# Design review: a minibinder for a LytTR family regulator

The starting design was a 71-residue minibinder that laid its first strand alongside a strand of its target, a LytTR family transcriptional regulator from Cytophagales.

Starting binder: DDDEEVKITALYIYREGGEKVATVFFQDKNGNYKEIKLRLKDRKFDLSKDIKEVLRIIRRFLKKNKIVFLQ

Target, possibly a single domain of the protein: MNALSFPKPGLLLPFDKERRWIALTQIVRLEGEGNYTTCIFADGSQLVVALTLKRLANRLPDGQFLRSHRKHLINRAFIEAVQRHTATIQLANGDRVTIARRRANGLFHAFRQTAPSINS

Predicted structure:
């Protein structure tokens, strides 16, 4: 299937009877729990969908989201600050998330070395 | 006893007029998509709360067939 000229990267999510295209710029982070994933939106709302985090992650552009935890993906575009000594990430929506300890070094290295997530 | 005939496909949590609201999207036993709107009444539903607990409460509510439609 050729990708019909989507104006922005996004995910097709089940909101109702029909699916709705949600731009990645609206998604702050994704958190998985069992067979469900919670999408945290920039406007403060949330959508819980019956799709696993793995399934959703497979549909995301490489490098756009950073994995802070096995079940938690953070949109790089919303990262305002990273505190290495506390393994904490401050997000533009006001959220503050902790990074799993064994992921912290790799994540901080990747964050310092990479340009903004959409520059490739 | 679970209501295995109701499959929650999505749960949208937002604010409307300062009140926390959830729209529950589900399929009935015939596969038809349905939605209901619930007022969470500032209860134990926090956006940062464990999603499993929120889903459990909503499933119990749906099982008892207590549906409140609010505009």
């Amino acid at each position: 299937m050729n990708a019909l000229s989507f104006p922005k990267p996004g995910l097709l999510l089940p909101f109702d009877k029909e699916r709705r295209w949600i731009a990645l710029t609206q998604i702050v982070r994704l958190e998985g729990e069992g067979n469900y994933t919670t999408c945290i939106f920039a406007d403060g709302s949330q959508l819980v969908v019956a799709l696993t985090l793995k399934r959703l992650a497979n549909r995301l552009p490489d490098g756009q989201f950073l994995r802070s935890h096995r079940k938690h993906l953070i949109n790089r575009a919303f990262i305002e600050a990273v505190q290495r000594h506390t393994a904490t990430i401050q997000l533009a929506n006001g959220d503050r998330v902790t990074i799993a300890r064994r992921r912290a070094n790799g994540l901080f290295h990747a964050f310092r070395q990479t340009a903004p997530s959409i520059n490739s | 006893d679970d209501d295995e005939e109701v499959k929650i496909t999505a749960l949208y949590i937002y604010r409307e007029g300062g009140e926390k609201v959830a729209t529950v999207f589900f399929q009935d036993k015939n596969g038809n998509y349905k939605e209901i709107k619930l007022r969470l009444k500032d209860r134990k539903f926090d956006l940062s709360k464990d999603i499993k607990e929120v889903l459990r409460i909503i499933r119990r509510f749906l099982k008892k067939n207590k549906i409140v439609f609010l505009q």

Binder Thr9, Leu11 and Ile13 formed backbone hydrogen bonds with target Ala50, Val48 and Gln46, respectively. On one side of this pairing, binder Phe25 and Tyr33 met the target loop containing Phe15, Asp16 and Lys17. On the other, the binder's helix covered target Glu33 and Tyr36.

All structures and outcomes here, including effects on binding, are computed predictions and may be mistaken. Each trial was made on, and compared with, the best design up to that point, called the template.

## 1. Binder positions 8 and 55

Changing isoleucine 8 to proline and leucine 55 to methionine made the design rank worse. Both original residues had engaged target Tyr36, Ile8 through a backbone hydrogen bond and Leu55 through packing. Pro8, which has no backbone NH to donate, only grazed target Ala50, and Met55 found no lasting partner. Binder Arg59 also lost its bond to target Tyr36, and binder Lys52 its salt bridge to target Glu33. The helix seemed to have loosened, though either mutation could have been responsible.

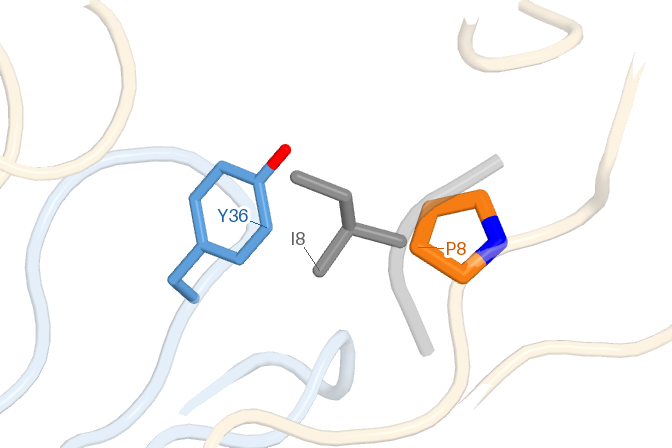
Binder isoleucine 8 to proline near target Tyr36, with the old side chain gray, the new one orange and target residues blue. These views use one predicted model apiece and draw its polar contacts as dashes; the description keeps to bonds found in a majority of the models.

## 2. Binder positions 35 and 47

Glutamate 35 to tyrosine, together with leucine 47 to glutamine, was predicted to destabilize the complex. Binder Glu35 had sat near the like-charged target Asp16, while binder Leu47 had brushed target Gln46. Neither replacement held a contact, and binder Tyr12 lost its hydrogen bond to target Ser45. Any relief from charge repulsion was apparently outweighed.

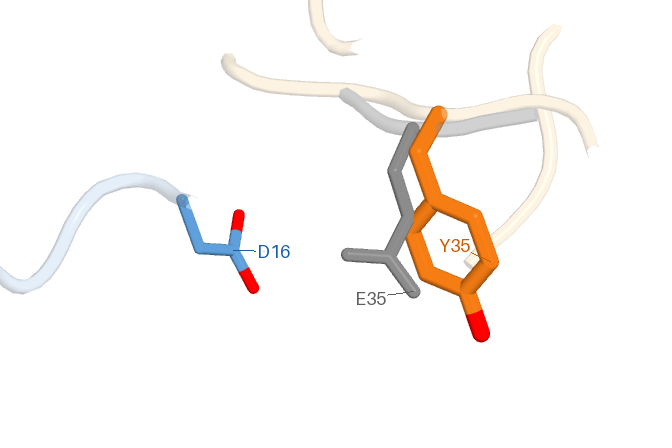
Binder glutamate 35 to tyrosine, shown with target Asp16.

## 3. Binder position 47

With leucine 47 to alanine alone, the design ranked better and became the template. Where leucine had only skimmed target Gln46, Ala47 made a backbone hydrogen bond to it, and neighboring binder Asp46 bonded to the same glutamine. Binder Tyr12 came away from target Phe15. The smaller side chain probably let this binder loop approach closely enough for its polar groups to engage.

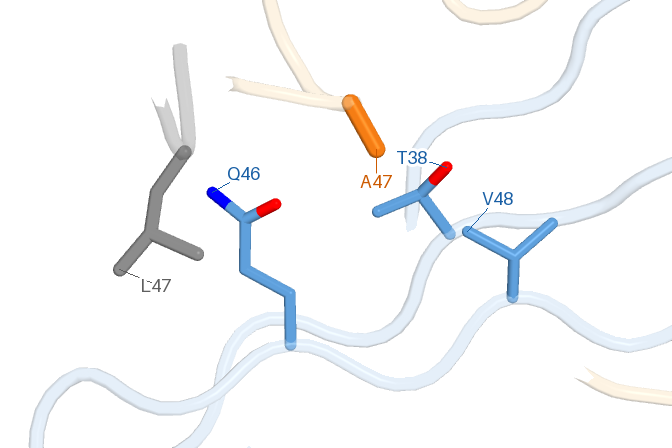
Binder leucine 47 to alanine with target Thr38, Gln46 and Val48, the old binder overlaid on the new pose.

## 4. Binder position 10

Alanine 10 to methionine ranked worse. The longer side chain kept alanine's contact with target Phe15 and reached target Leu47, and binder Ser48 gained a hydrogen bond to target Arg29. However, binder Phe25 left target Phe15, and binder Tyr33 left target Lys17. Methionine may have been too bulky here, pushing the target loop away from the binder's sheet.

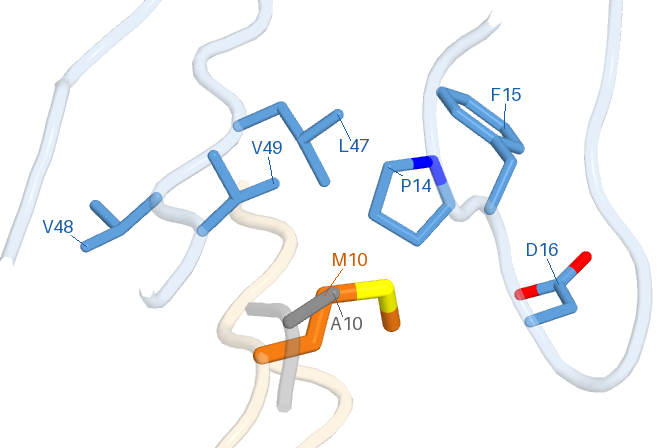
Binder alanine 10 to methionine among target Pro14, Phe15, Asp16, Leu47, Val48 and Val49.

## 5. Binder positions 9 and 10

The pair threonine 9 to isoleucine and alanine 10 to serine was predicted to stabilize the complex, and both mutations were carried forward. Ile9 kept the backbone pairing with target Ala50 but gave up threonine's hydrogen bond to the backbone of target Phe15. Ser10 took over that role, bonding to the backbones of target Pro14 and Phe15 while resting against target Val49. Binder Tyr12 regained target Phe15 but lost its bond to target Ser45. A small hydroxyl-bearing residue plausibly suited this tight spot, although its contribution could not be separated from that of Ile9.

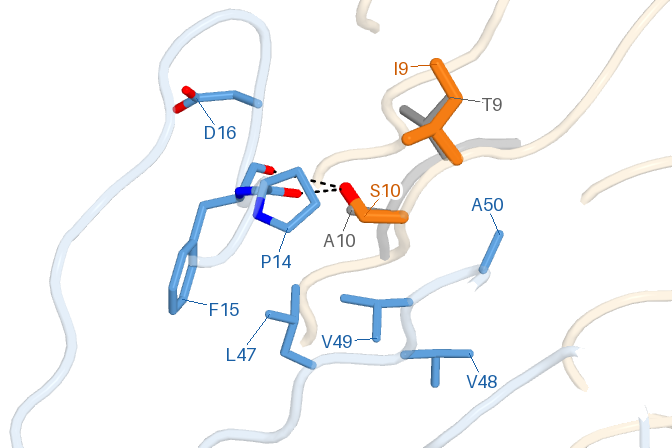
Binder threonine 9 to isoleucine and alanine 10 to serine, with target Pro14, Phe15, Asp16, Leu47, Val48, Val49 and Ala50.

## 6. Binder positions 12 and 35

Tyrosine 12 to arginine with glutamate 35 to threonine left the ranking about the same, so the template stayed. Binder Tyr12 had spread across target Phe15, Phe41, Ser45, Gln46 and Leu47, whereas arginine retained only Phe15 and Leu47. Binder Thr35 removed the like-charge pairing with target Asp16 and hardly reached it. Either the effects offset each other or neither mattered much.

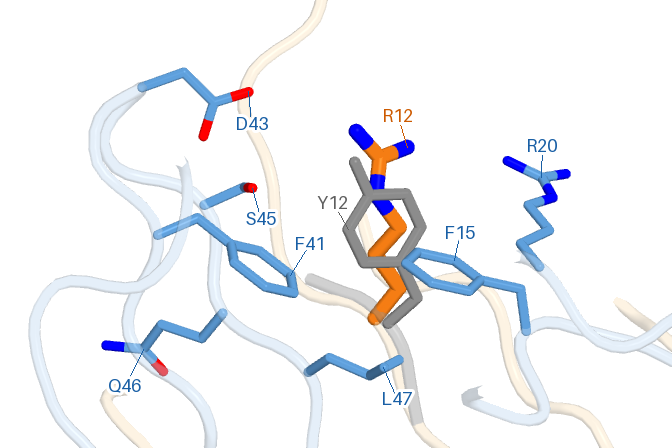
Binder tyrosine 12 to arginine, with target Phe15, Arg20, Phe41, Asp43, Ser45, Gln46 and Leu47.

## 7. Binder positions 23 and 51

Threonine 23 to asparagine and isoleucine 51 to valine together ranked better, giving a new template. Asn23 lost threonine's faint contact with target Phe15. In the helix, Val51 still lay against target Glu33 and Val48 but no longer against Tyr36. Elsewhere, binder Tyr12 recovered its bond to target Ser45, and binder Tyr33 settled against target Lys17. The gain may have come from better overall seating, since neither new side chain added a contact.

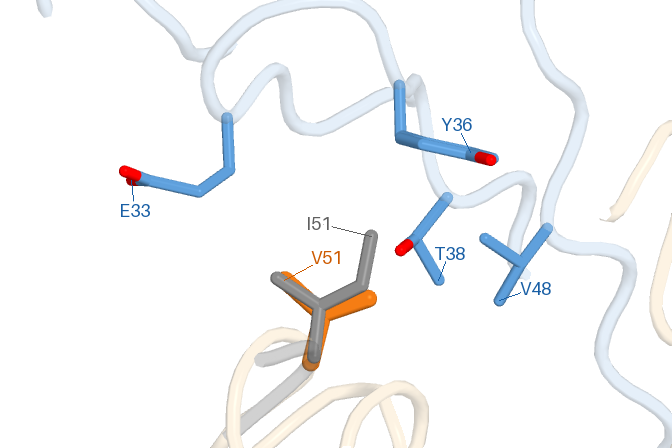
Binder isoleucine 51 to valine, with target Glu33, Tyr36, Thr38 and Val48.

## 8. Binder position 33

Tyrosine 33 to glutamate made no appreciable difference to the ranking and was not kept. The ring had leaned on target Lys17. Glutamate offered a complementary charge but scarcely met the lysine and formed no salt bridge. Binder Leu11 also lost its packing against target Val48. The ring's contact seemed dispensable.

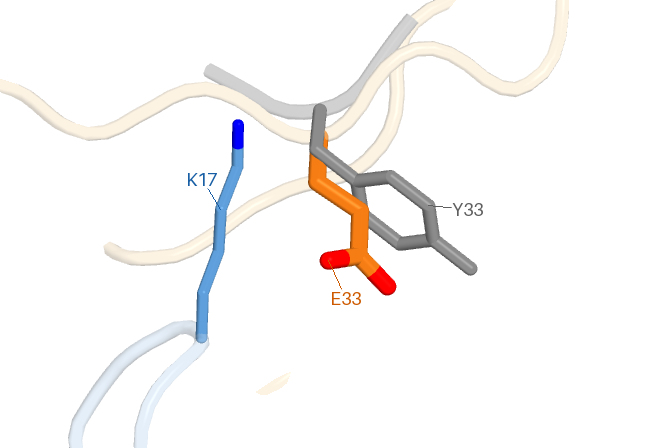
Binder tyrosine 33 to glutamate beside target Lys17.

## 9. Binder positions 8 and 47

Combining isoleucine 8 to lysine with alanine 47 to valine was predicted to destabilize the complex severely. Lys8 lost the backbone bond to target Tyr36, and binder Ile9 came unpaired from target Ala50. Val47 merely brushed target Thr38, and both loop bonds to target Gln46 disappeared. The interface had frayed in two places, with neither mutation's share isolated.

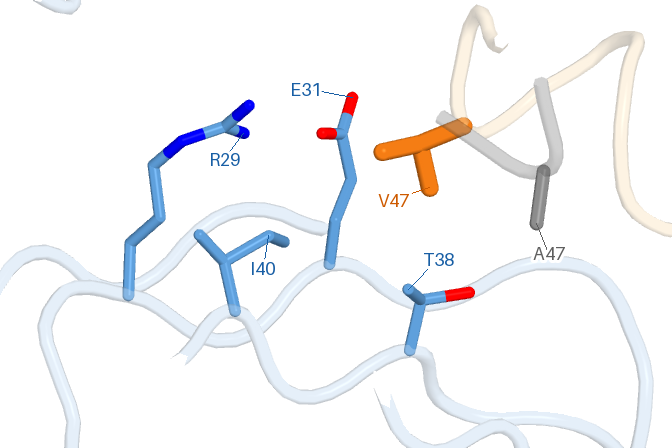
Binder alanine 47 to valine with target Arg29, Glu31, Thr38 and Ile40, the old binder overlaid on the new pose.

## 10. Binder positions 33 and 46

The design ranked worse after tyrosine 33 to lysine and aspartate 46 to serine. Binder Lys33 traded the ring's packing for a glancing contact with the like-charged target Lys17. Binder Ser46 did not keep aspartate's hydrogen bond to target Gln46, binder Ala47 lost its bond too, and binder Val51 slipped off target Val48. Charge repulsion, a detached loop or both could have accounted for the result.

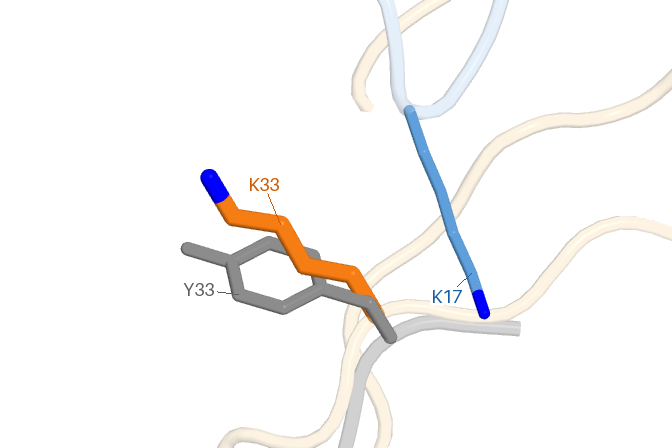
Binder tyrosine 33 to lysine beside target Lys17.

## 11. Binder position 11

On its own, leucine 11 to lysine ranked far worse. Lysine preserved both the backbone pairing and the packing with target Val48, so the local contacts did not explain the drop. Farther away, binder Ile8 lost its bond to target Tyr36, and binder Asp46 and Ala47 lost theirs to target Gln46. A likely cause was the cost of placing a charge against a hydrophobic surface in the middle of the paired strand.

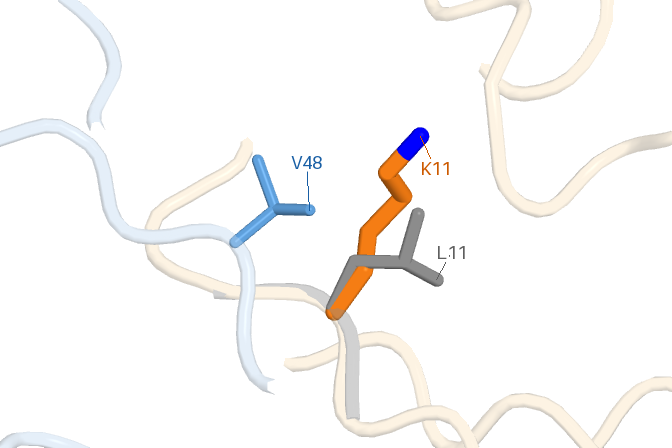
Binder leucine 11 to lysine against target Val48.

## 12. Binder positions 47 and 55

Alanine 47 to isoleucine plus leucine 55 to valine was predicted to destabilize the complex. Ile47 lay against target Gln46 instead of bonding to it, and binder Asp46 lost its bond as well. Val55 still touched target Tyr36, but binder Val51 shifted from target Val48 to Tyr36, and binder Asp50 came near the like-charged target Glu33. This was consistent with crowding at position 47, though the shorter helix residue may have contributed.

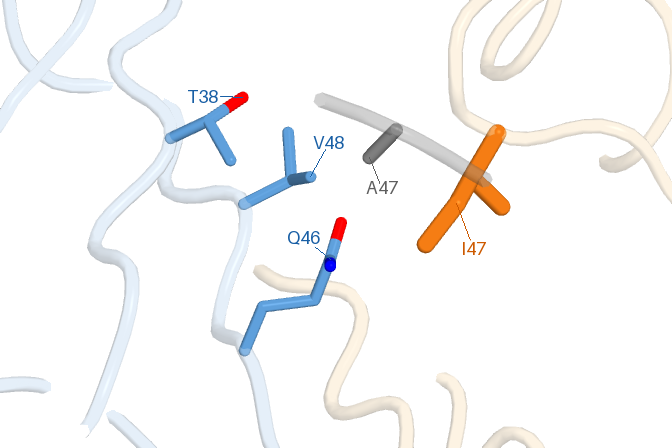
Binder alanine 47 to isoleucine, with target Thr38, Gln46 and Val48.

## 13. Binder position 25

Phenylalanine 25 to leucine ranked level with the template and was not adopted. Leucine covered target Asp16 and Lys17 as the ring had, suggesting that aromaticity was unnecessary. Nearby contacts reshuffled: the bond to the backbone of target Phe15 passed from binder Ser10 to Asn23, and binder Glu35 replaced Tyr33 against target Lys17.

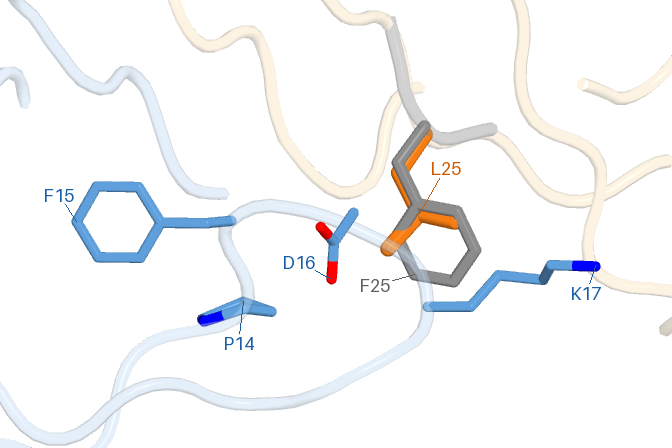
Binder phenylalanine 25 to leucine, with target Pro14, Phe15, Asp16 and Lys17.

## 14. Binder positions 12 and 47

Tyrosine 12 to tryptophan, paired with alanine 47 to serine, ranked worse. The larger ring kept target Phe15 and Leu47 and reached Arg20, but abandoned target Phe41, Ser45 and Gln46. Ser47 still hydrogen-bonded to target Gln46, while binder Asp46 no longer did. Tryptophan's bulk or serine's polarity could have been the cause.

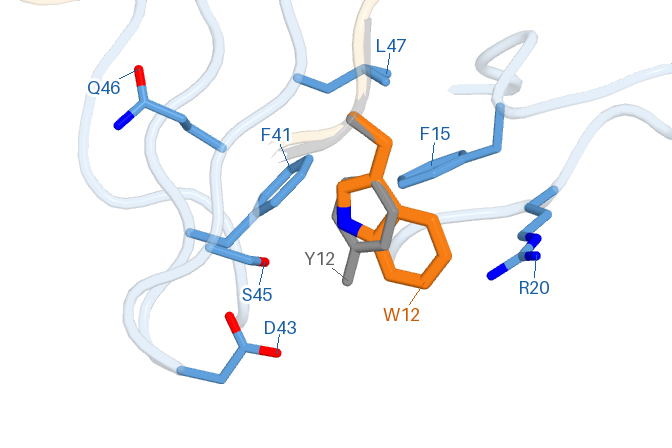
Binder tyrosine 12 to tryptophan, with target Phe15, Arg20, Phe41, Asp43, Ser45, Gln46 and Leu47.

## 15. Binder position 12

Tyrosine 12 to histidine left the predicted stability essentially unchanged, and tyrosine was retained. Like arginine earlier, histidine touched only target Phe15 and Leu47. This single mutation suggested that tyrosine's wider reach, including its bond to target Ser45, added little.

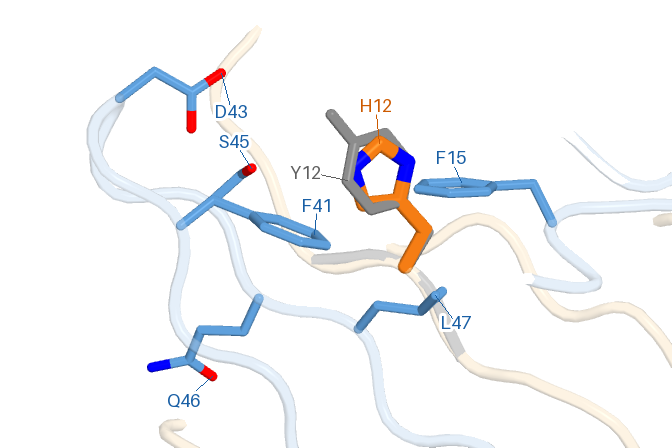
Binder tyrosine 12 to histidine, with target Phe15, Phe41, Asp43, Ser45, Gln46 and Leu47.

## 16. Binder positions 30 and 48

Asparagine 30 to aspartate with serine 48 to lysine ranked about the same, leaving the template in place. Position 30 had no stable target contact in either form. Binder Ser48 had lightly touched target Arg29, Glu31, Ile40 and Gln46, whereas Lys48 lay against target Glu33 without a salt bridge. Binder Ile8, Ser10 and Asp46 lost hydrogen bonds, perhaps offset by new packing from binder Ser10, Ile13 and Phe45.

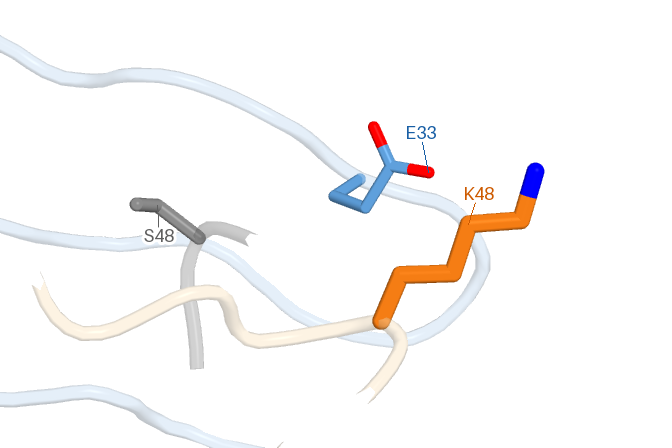
Binder serine 48 to lysine with target Glu33, the old binder overlaid on the new pose.

## 17. Binder positions 12 and 48

Bringing together tyrosine 12 to histidine and serine 48 to lysine had no clear effect on the ranking, and neither was kept. His12 again met target Phe15 and Leu47, and Lys48 again met target Glu33. The same hydrogen bonds were lost as in the previous trial, implying that they were not indispensable.

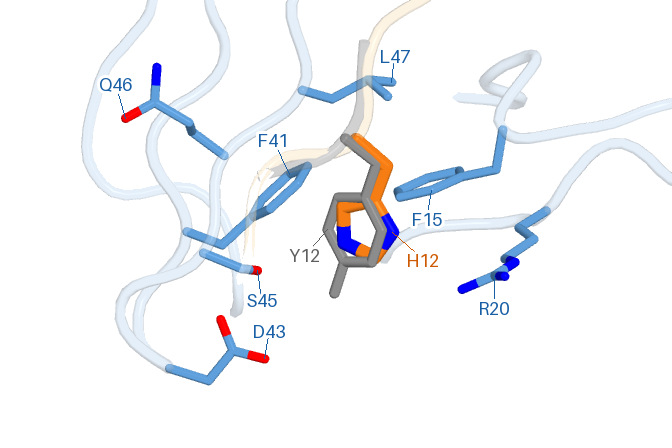
Binder tyrosine 12 to histidine, with target Phe15, Arg20, Phe41, Asp43, Ser45, Gln46 and Leu47.

## 18. Binder positions 13 and 55

Isoleucine 13 to aspartate and leucine 55 to phenylalanine were together predicted to destabilize the complex greatly. Asp13 kept the backbone pairing with target Gln46 and also rested against it. Phe55 extended from target Tyr36 to Val48, while binder Leu11 lost its packing there, and binder Ile8 and Asp46 lost their hydrogen bonds. The ring may have displaced Leu11, or aspartate, a poor strand former, may have weakened the pairing.

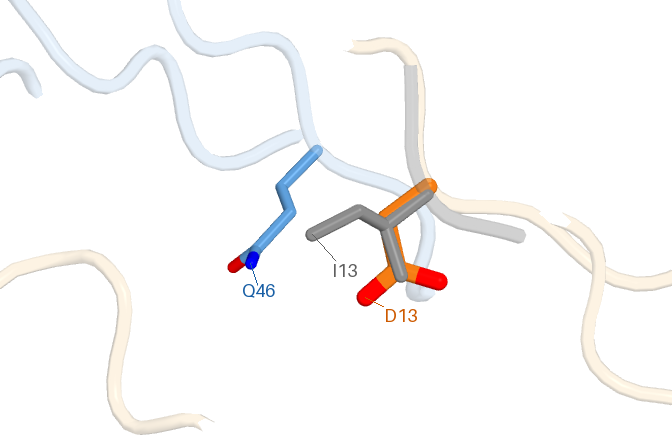
Binder isoleucine 13 to aspartate beside target Gln46.

## The best design and what the target wants

The template from trial 7 was the best overall, ranking far better than the start with a confidently predicted interface. It carried threonine 9 to isoleucine, alanine 10 to serine, threonine 23 to asparagine, leucine 47 to alanine and isoleucine 51 to valine.

Final binder: DDDEEVKIISLYIYREGGEKVANVFFQDKNGNYKEIKLRLKDRKFDASKDVKEVLRIIRRFLKKNKIVFLQ

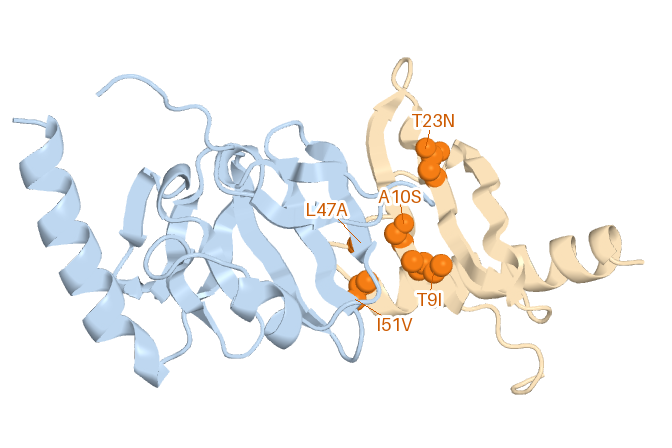
The final complex, with the target pale blue, the binder pale orange and side chains that differ from the start as orange spheres.

The predictions favored a binder strand paired through positions 9, 11 and 13 with target Ala50, Val48 and Gln46. Hydrophobic leucine suited position 11, and small serine at 10, introduced with Ile9, could bond to the target loop's backbone. In the binder's loop, alanine at 47 was favored, letting it and Asp46 reach target Gln46. The helix did best with aliphatic Val51 and Leu55 over target Val48 and Tyr36, alongside Lys52 paired with target Glu33 and Arg59 bonded to target Tyr36. Binder positions 12, 25, 33 and 48 each tolerated some substitution.

The clearest things to avoid in the predictions were lysine at binder position 11, methionine at 10 and leucine at 47. Other replacements for Ala47, changes at 8 or 55, and aspartate at 13 also accompanied worse rankings, but only in paired mutations, so those cautions were less certain.